# Nanobody Recognition of a Thioredoxin-Dependent Peroxiredoxin

The target is a thioredoxin-dependent peroxiredoxin from Actinomycetota.

Target sequence: MSIRLEPGDTAPDFTLTDDTGAPVSLADFHGRKVILYAYPKAMTPGCTTQACDFTESLDRLQGEGYDVVGVSPDSPASLAKFRERDHLTIRLLSDPDKAMLTAYGAFGEKKNYGKVVQGVIRSTFVVDEAGKIANAWYNVKATGHVAKLRRDLGLD

Starting nanobody, numbered sequentially: QVQLVESGGGLVQAGASLRLSCAASGSTFNSTNSLVGWYRQAPGKQRELVAAILNKNGATNYADSVKGRFTISRDRAKNMVYLQMNSLKPEDTAVYYCNFYLFTGYSSDQSWGQGTQVTVSS

Structure prediction before any mutation:
């Protein structure tokens, strides 16, 4: 049985380093809703599409009371390159030990070309203003995800 | 603060079994909002996750290299977490660390043990 979060769960806490080297914790978002999304690797096609789509929607999402934070095992330096290359404006956090990703169930078994492997599971979580999981989606598709997320949150 | 002490390491032949124990103290160890994990670090390598168990429902996660051979479990009454290691290979040689990660209070709260050496000879 793999680790998974459900609505109503206390969101796992974290303090991670962003692409500038600054510490960012879940507590920084208290009082606001936050979309946390997990992706395997910066600057790959699917992950780039997803990050660019979130960047494009960021102003609208913030206007509805949501911050957007991406998490991957990439180093802060790699995330800085990703931001610069693709003109990203969302928060980018580094989890090189995968401790936060594991606690969220975003690292574990997944299918890759029909085989079961261990890796980052593309996932999206909404954490409410009080630090509780409001939504958890696992095994999301990179293409079209942000549009689907907006519909699922009733924002379109 | 949770304090953790690992034991059960040693020198064994390839194919043998070992059981690591992690003894915990502290009032928050049995919090349902916590994760206990085993990590390992070989010389010159980064520490890697071996296995984790979520206290709330017993859900587990395993590294690919140990899946099917290692089993994490816990005994809440004794404040213990175990790692049963079967079919040991020389590449399992490392210092093994117990880790406790608490999800409450909006801050990271992790505790690490001192580690126990596992050496697997061919």
């Amino acid at each position: 049985m793999s680790i998974r979060l459900e609505p109503g769960d206390t969101a796992p806490d974290f303090t991670l380093t962003d692409d500038t080297g600054a510490p960012v914790s879940l507590a920084d978002f208290h009082g606001r809703k936050v979309i946390l999304y997990a992706y395997p690797k910066a600057m790959t096609p699917g992950c780039t599409t997803q990050a660019c789509d979130f960047t494009e929607s960021l102003d609208r999402l913030q206007g509805e009371g949501y911050d957007v934070v991406g998490v991957s095992p990439d180093s802060p330096a790699s995330l800085a390159k990703f931001r610069e290359r693709d003109h990203l404006t969302i928060r980018l956090l580094s989890d090189p030990d995968k401790a936060m990703l594991t606690a969220y169930g975003a690292f574990g078994e997944k299918k890759n070309y029909g085989k079961v492997v261990q890796g980052v599971i593309r996932s999206t979580f909404v954490v409410d203003e009080a630090g509780k999981i409001a939504n958890a989606w696992y095994n999301v598709k990179a293409t079209g995800h942000v549009a689907k997320l907006r519909r699922d949150l009733g924002l379109d | 603060q949770v304090q953790l002490v690992e034991s059960g390491g040693g020198l064994v032949q390839a194919g043998a079994s070992l059981r690591l124990s992690c003894a915990a103290s502290g009032s928050t160890f049995n919090s349902t909002n916590s994760l206990v994990g085993w990590y390992r670090q070989a010389p010159g390598k980064q520490r890697e996750l071996v296995a984790a168990i979520l206290n709330k429902n017993g859900a587990t996660n395993y590294a690919d290299s140990v899946k099917g051979r290692f089993t994490i479990s816990r005994d809440r009454a004794k404040n213990m977490v175990y790692l049963q290691m079967n079919s040991l290979k020389p590449e399992d040689t490392a210092v093994y660390y117990c880790n406790f990660y608490l999800f409450t209070g909006y801050s990271s709260d992790q505790s690490w043990g001192q580690g126990t050496q596992v050496t697997v000879s061919s």

All structures are computational predictions, and every outcome is calculated from the modelled interface rather than measured.

## The CDR3 tip and the neighbouring loops

The first mutant is L35Y/G105V. In the starting design, CDR1 Leu35 rests on the target's helical Thr102 and Ala103, while CDR3 Gly105 grazes target Asp13. The pair is predicted to weaken binding severely, and no reliable pose emerges. Either larger side chain could cause crowding.

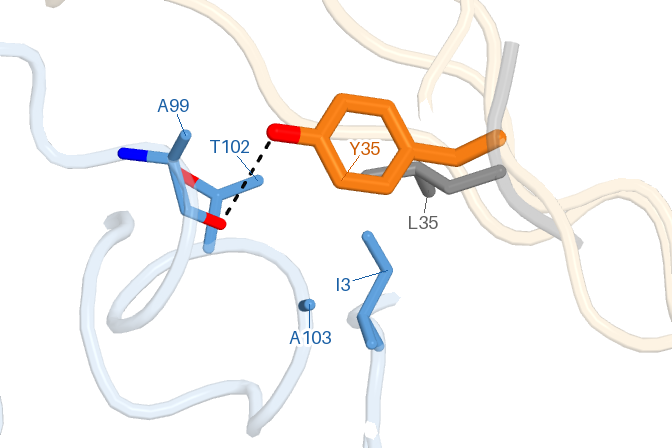
L35Y beside target Ile3, Thr102 and Ala103, with the old side chain gray, the new one orange and target residues blue. These views use one predicted model apiece and draw its polar contacts as dashes; some don't hold up in repeat predictions, and the text doesn't count them.

L54F/G105A alters CDR2 Leu54, which lies against target Ile3, and the same glycine near Asp13. The modelled interface improves, and this mutant becomes the parent for subsequent swaps. Phe54 keeps the Ile3 contact, Ala105 brushes target Thr10, Ala130 and Gly131, and binder Leu35 and Phe103 reach target Ile3 and Leu5, respectively. Better hydrophobic packing may outweigh contacts lost by binder Leu49 and Thr60, though neither swap can be credited alone.

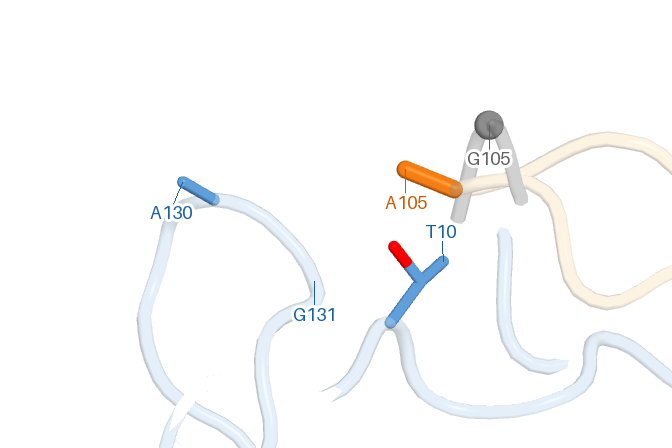
G105A near target Thr10, Ala130 and Gly131, with the old binder laid onto the new pose.

Y101S/Y106L replaces two CDR3 tyrosines. Tyr101 contacts target Pro12, Asp13 and Ala103, Tyr106 contacts target Leu26, Ala27, His30, Ala130 and Gly131, and both hydrogen-bond to the target backbone. Predicted binding weakens sharply. The nanobody cannot be placed with confidence, plausibly because both rings and their hydrogen bonds are removed.

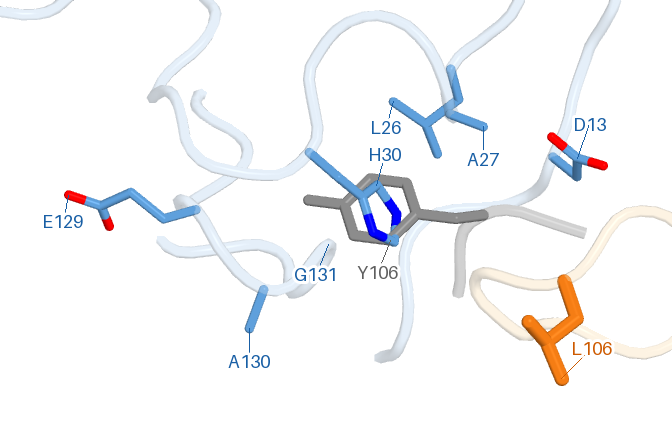
Y106L among target Leu26, Ala27, His30 and Gly131.

T104I changes a CDR3 threonine that only skims target Thr10, Ala11 and Asp13. The swap is predicted to strengthen binding and is carried forward. Ile104 remains peripheral, and the recently gained contacts of binder Leu35 and Phe103 disappear, so the contacts do not explain the improvement.

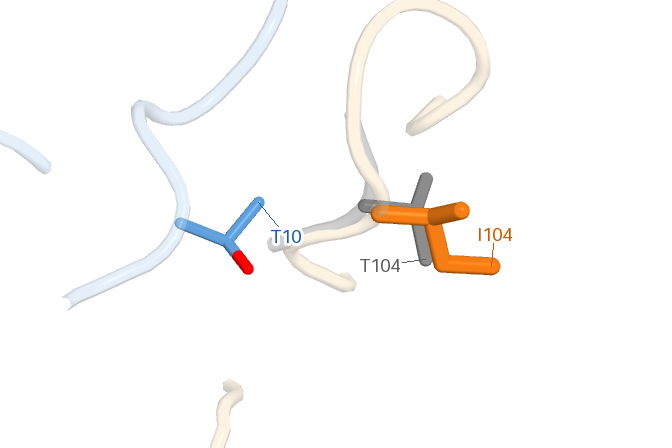
T104I beside target Thr10.

A105G/Y106F removes the Ala105 methyl near target Thr10, Ala130 and Gly131, and the Tyr106 hydroxyl, which bonds to the backbone of target Asp128, Glu129 and Gly131. The modelled interface deteriorates greatly, leaving no dependable pose. Since the starting design accommodates Gly105, the missing hydroxyl is the likelier cause, although it is not tested alone.

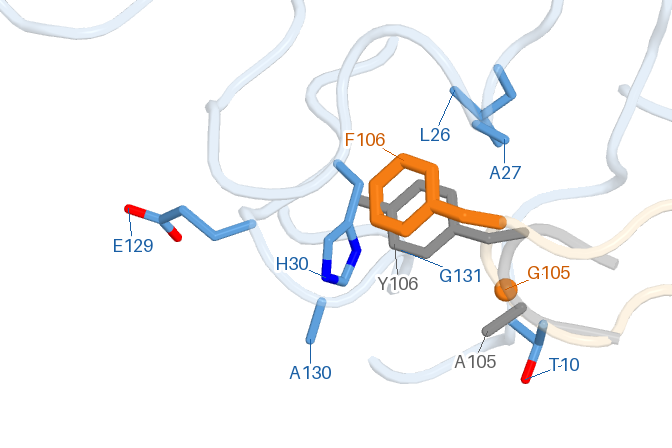
A105G/Y106F with target Thr10, His30, Glu129 and Gly131.

## CDR2, CDR3 and the target's N-terminal segment

In A52Y/F54L, CDR2 Ala52, lightly touching target Thr102, is enlarged, and Phe54, on target Ile3, reverts to leucine. Binding is predicted to weaken drastically, with no convincing arrangement of the partners. Leu54 works in the starting pose, which points tentatively to a lack of room for Tyr52.

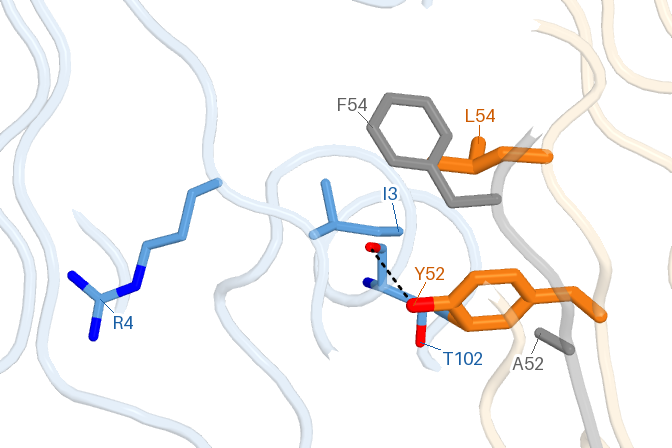
A52Y/F54L near target Ile3, Arg4 and Thr102.

F103Y adds a hydroxyl to the CDR3 ring lying against target Thr10, Pro12 and Ala103. The result is a large deterioration of the modelled interface. Tyr103 contacts target Leu5, Pro12 and Ala103 and hydrogen-bonds to the Ala103 backbone. That bond may not repay the cost of stripping water from a hydroxyl in such nonpolar surroundings.

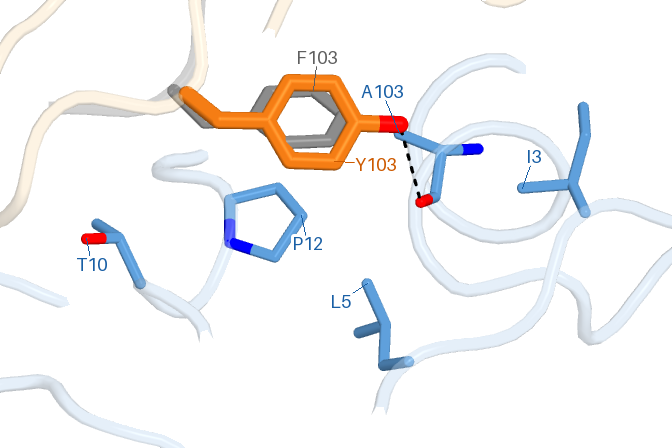
F103Y among target Leu5, Thr10, Pro12 and Ala103.

F54H/A105Y replaces Phe54, on target Ile3, and Ala105, at the edge of target Thr10, Ala130 and Gly131. This combination is predicted to weaken binding greatly and yields no trustworthy pose. Polar histidine may suit Ile3 poorly, or tyrosine may be too bulky at position 105.

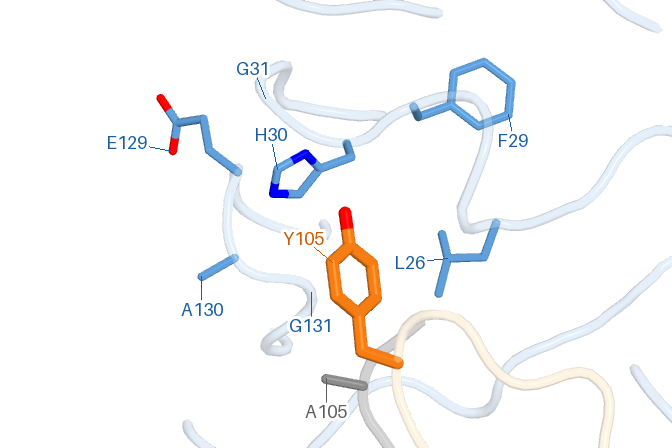
A105Y near target Phe29, His30, Ala130 and Gly131.

F54W/Q110R enlarges the ring on target Ile3 and puts a charge at CDR3 Gln110, which scarcely reaches target Ala99. The modelled interface deteriorates. Trp54 adds contact with target Arg4 and Arg110 forms a salt bridge with target Asp97, but binder Asn61 loses its hydrogen bond to target Gln118, and binder Phe103 leaves Thr10. The new contacts may come at the expense of the wider fit.

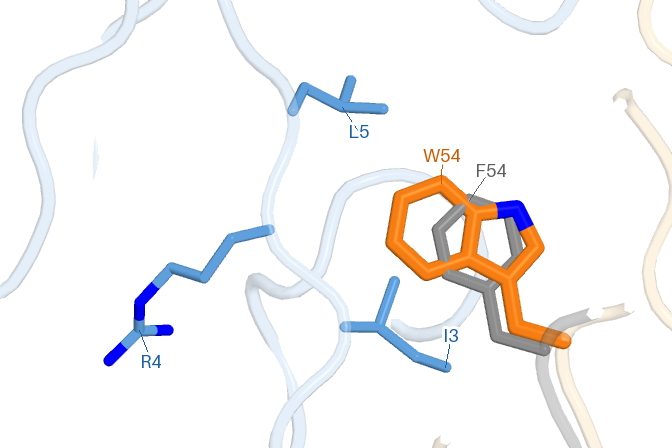
F54W beside target Ile3, Arg4 and Leu5.

I104M exchanges an isoleucine in glancing contact with target Thr10 and Asp13. Predicted binding weakens. Met104 is similarly peripheral, and binder Tyr101 gains target Ala99, but binder Asn57, Ala59 and Phe103 lose contacts with the target's N-terminal segment. A hydrophobic, β-branched residue may support the loop better than flexible methionine.

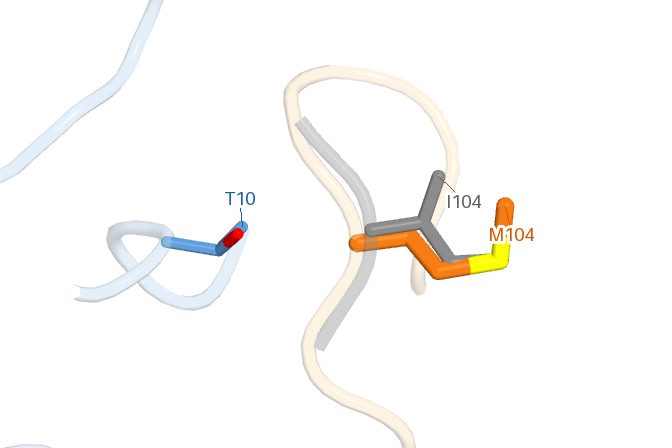
I104M next to target Thr10.

A59M/I104S changes the same isoleucine along with CDR2 Ala59, which sits against target Met1, Ser2 and Ile3. Here the modelled interface deteriorates markedly. Met59 misses Ile3, Ser104 stays marginal, and binder Asn57, Asn61 and Phe103 shed contacts, although binder Leu35 regains Ile3. Added bulk at 59 and lost branching at 104 could both contribute.

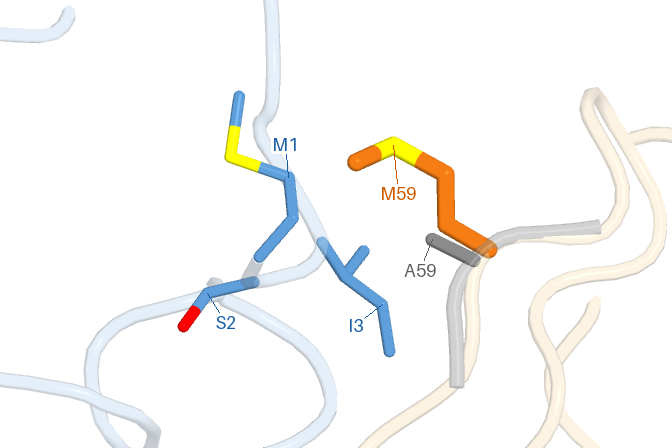
A59M against target Met1, Ser2 and Ile3.

N61W/I104L again varies Ile104, near target Thr10 and Asp13, and replaces CDR2 Asn61, which hydrogen-bonds to target Gln118 and the Phe107 backbone. The swaps are predicted to weaken binding severely, and the pose becomes uncertain. A bulky indole probably cannot reproduce the amide's bonds to these strands, though Leu104 may share responsibility.

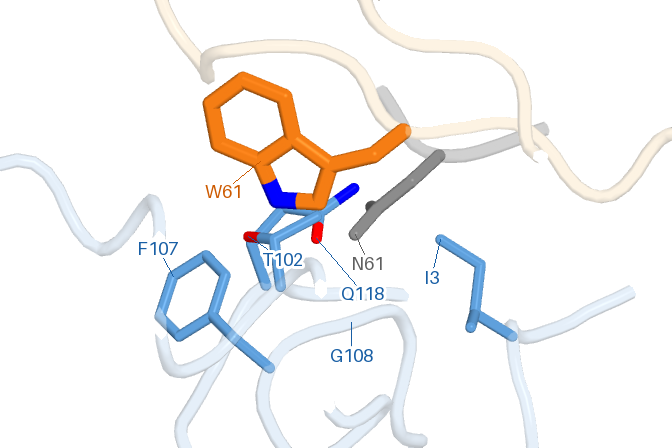
N61W near target Phe107, Gly108 and Gln118.

F54W/S108H alters Phe54, on target Ile3, and CDR3 Ser108, which bonds to the backbone of target Asp13. The modelled interface deteriorates steeply. Trp54 spreads across target Ile3, Arg4 and Leu5, and His108 bonds to Asp13 itself, but the salt bridge from framework Arg47 to target Asp97 is lost, along with packing by binder Gln46 and Asn57. The larger residues may tilt the nanobody.

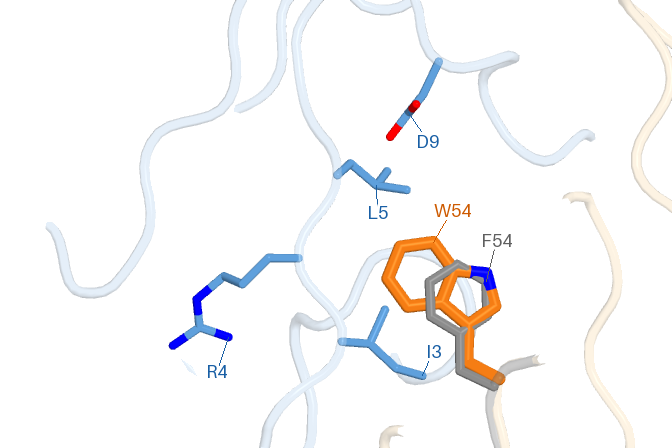
F54W with target Ile3, Arg4, Leu5 and Asp9.

## The surfaces around target Asp9, Asp13 and His30

Y101F/Y106S removes the Tyr101 hydroxyl, bonded to the target's Asp13 backbone, and the Tyr106 ring, lodged by target His30 and Ala130. Predicted binding is far weaker than the parent's, and no pose is credible. Losing the ring seems sufficient, so the effect of Phe101 remains unresolved.

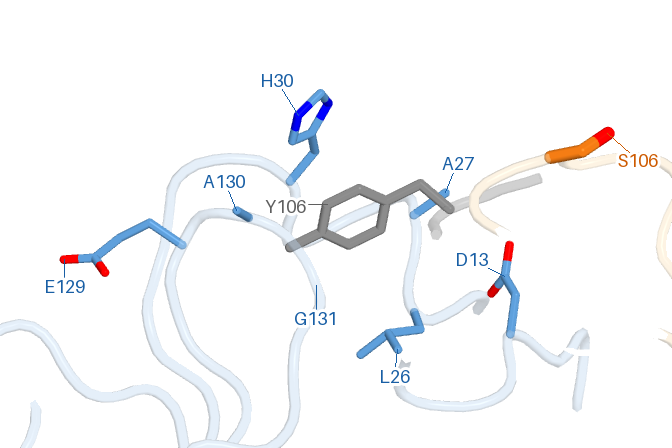
Y106S near target Ala27, His30 and Ala130, with the mutant laid onto the parent's pose.

Y106I changes only Tyr106, with its packing around target His30 and its bonds to the target backbone. The modelled interface deteriorates severely, without a reliable placement. Hydrophobicity alone appears inadequate, as isoleucine lacks tyrosine's reach, flat face and hydroxyl.

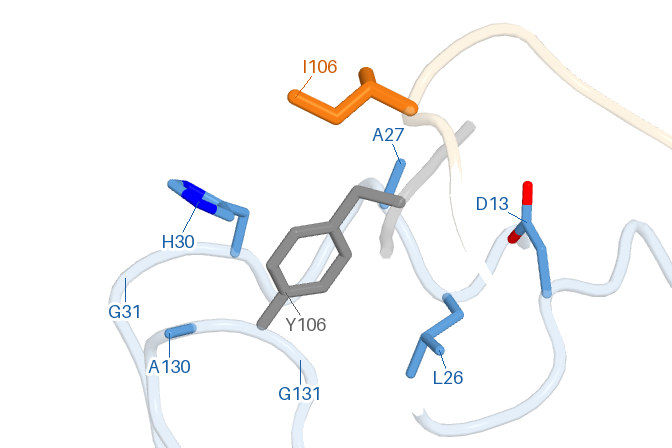
Y106I among target Leu26, Ala27, His30 and Gly131.

K56Y replaces the CDR2 lysine that forms a salt bridge with target Asp9. This single swap is predicted to weaken binding greatly and leaves the pose unresolved. Neutral tyrosine cannot pair charges with aspartate, suggesting that the bridge helps position CDR2.

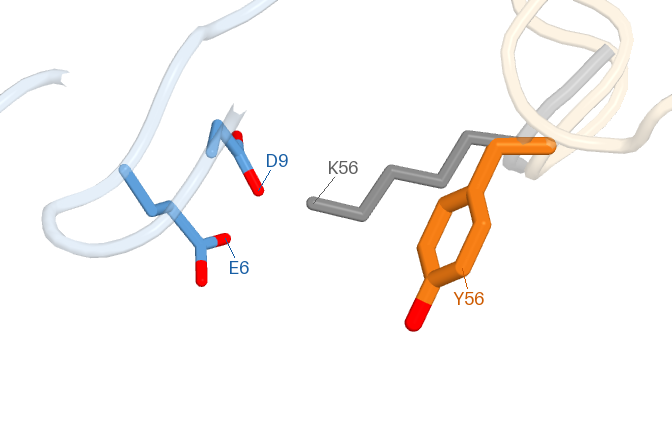
K56Y near target Glu6 and Asp9, with the mutant laid onto the parent's pose.

S107G/D109P changes CDR3 Ser107, which grazes target Asp13, and Asp109, which has no consistent partner. The modelled interface improves, making this mutant the parent. The Gly107 backbone hydrogen-bonds to Asp13, and Pro109 rests against that residue. Binder Tyr101 gains target Ala99 and Met100 and binder Leu35 gains Ile3, while binder Ala59, Phe103 and Tyr106 give up some packing. Together the swaps may favor a suitable turn and relieve repulsion between the aspartates.

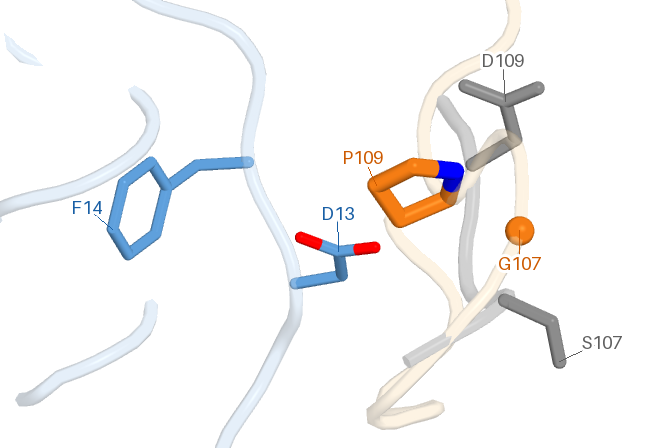
S107G/D109P beside target Asp13 and Phe14.

Y106S shortens Tyr106, which in this parent contacts target Ala27, His30 and Ala130 and bonds to the backbone of Ala130 and Gly131. Binding is predicted to weaken sharply. Ser106 merely brushes target Asp13, implying that the hydroxyl needs the ring to carry it into the site.

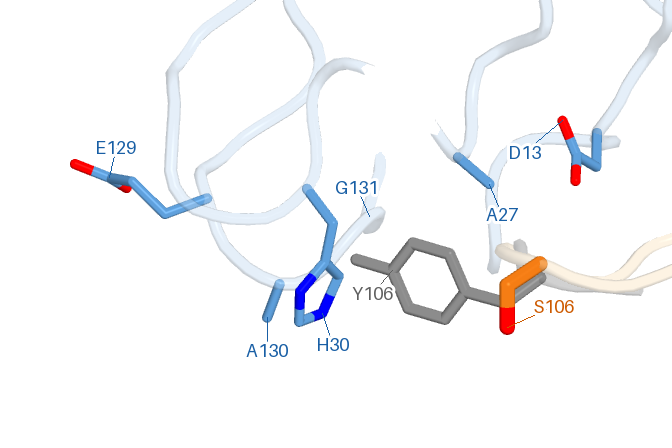
Y106S with target Asp13, Ala27, His30 and Ala130.

## The interface as a whole

The best design carries L54F/T104I/G105A/S107G/D109P. Its interface is confidently modelled, and it is predicted to bind far more strongly than the starting nanobody.

Final sequence: QVQLVESGGGLVQAGASLRLSCAASGSTFNSTNSLVGWYRQAPGKQRELVAAIFNKNGATNYADSVKGRFTISRDRAKNMVYLQMNSLKPEDTAVYYCNFYLFIAYGSPQSWGQGTQVTVSS

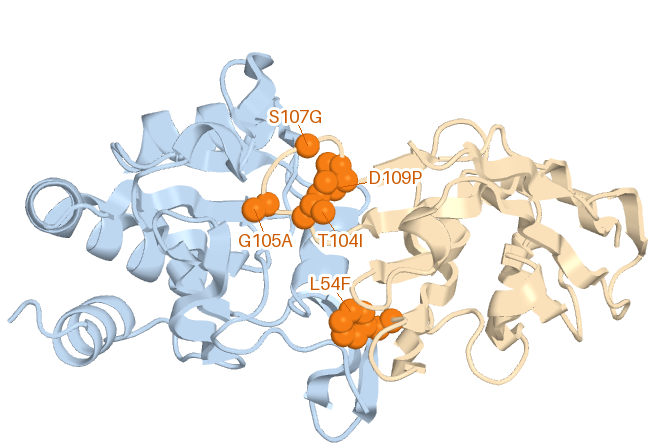
The final complex, with the target pale blue, the binder pale orange and side chains that differ from the start as orange spheres.

The predictions favor an aromatic CDR3: Tyr106 to pack by target His30 and bond to the backbone around Gly131, nonpolar Phe103 against target Pro12 and Ala103, and probably Tyr101, which is never varied alone. Around these, they favor hydrophobic, β-branched Ile104, small Ala105, and the Gly107/Pro109 pair beside target Asp13.

In CDR2, they favor Lys56 opposite target Asp9 and, on the evidence of paired swaps, Phe54 on target Ile3, hydrogen-bonding Asn61, and small residues at 52 and 59. Framework Arg47 and Lys67, both untested, add salt bridges to target Asp97 and Glu109.

The changes to avoid are replacing Tyr106, neutralizing Lys56, adding a hydroxyl at 103 and, less certainly, adding bulk at binder positions 35, 52, 54, 59, 61, 105 or 108. In these models, a new hydrogen bond or salt bridge does not by itself ensure stronger binding.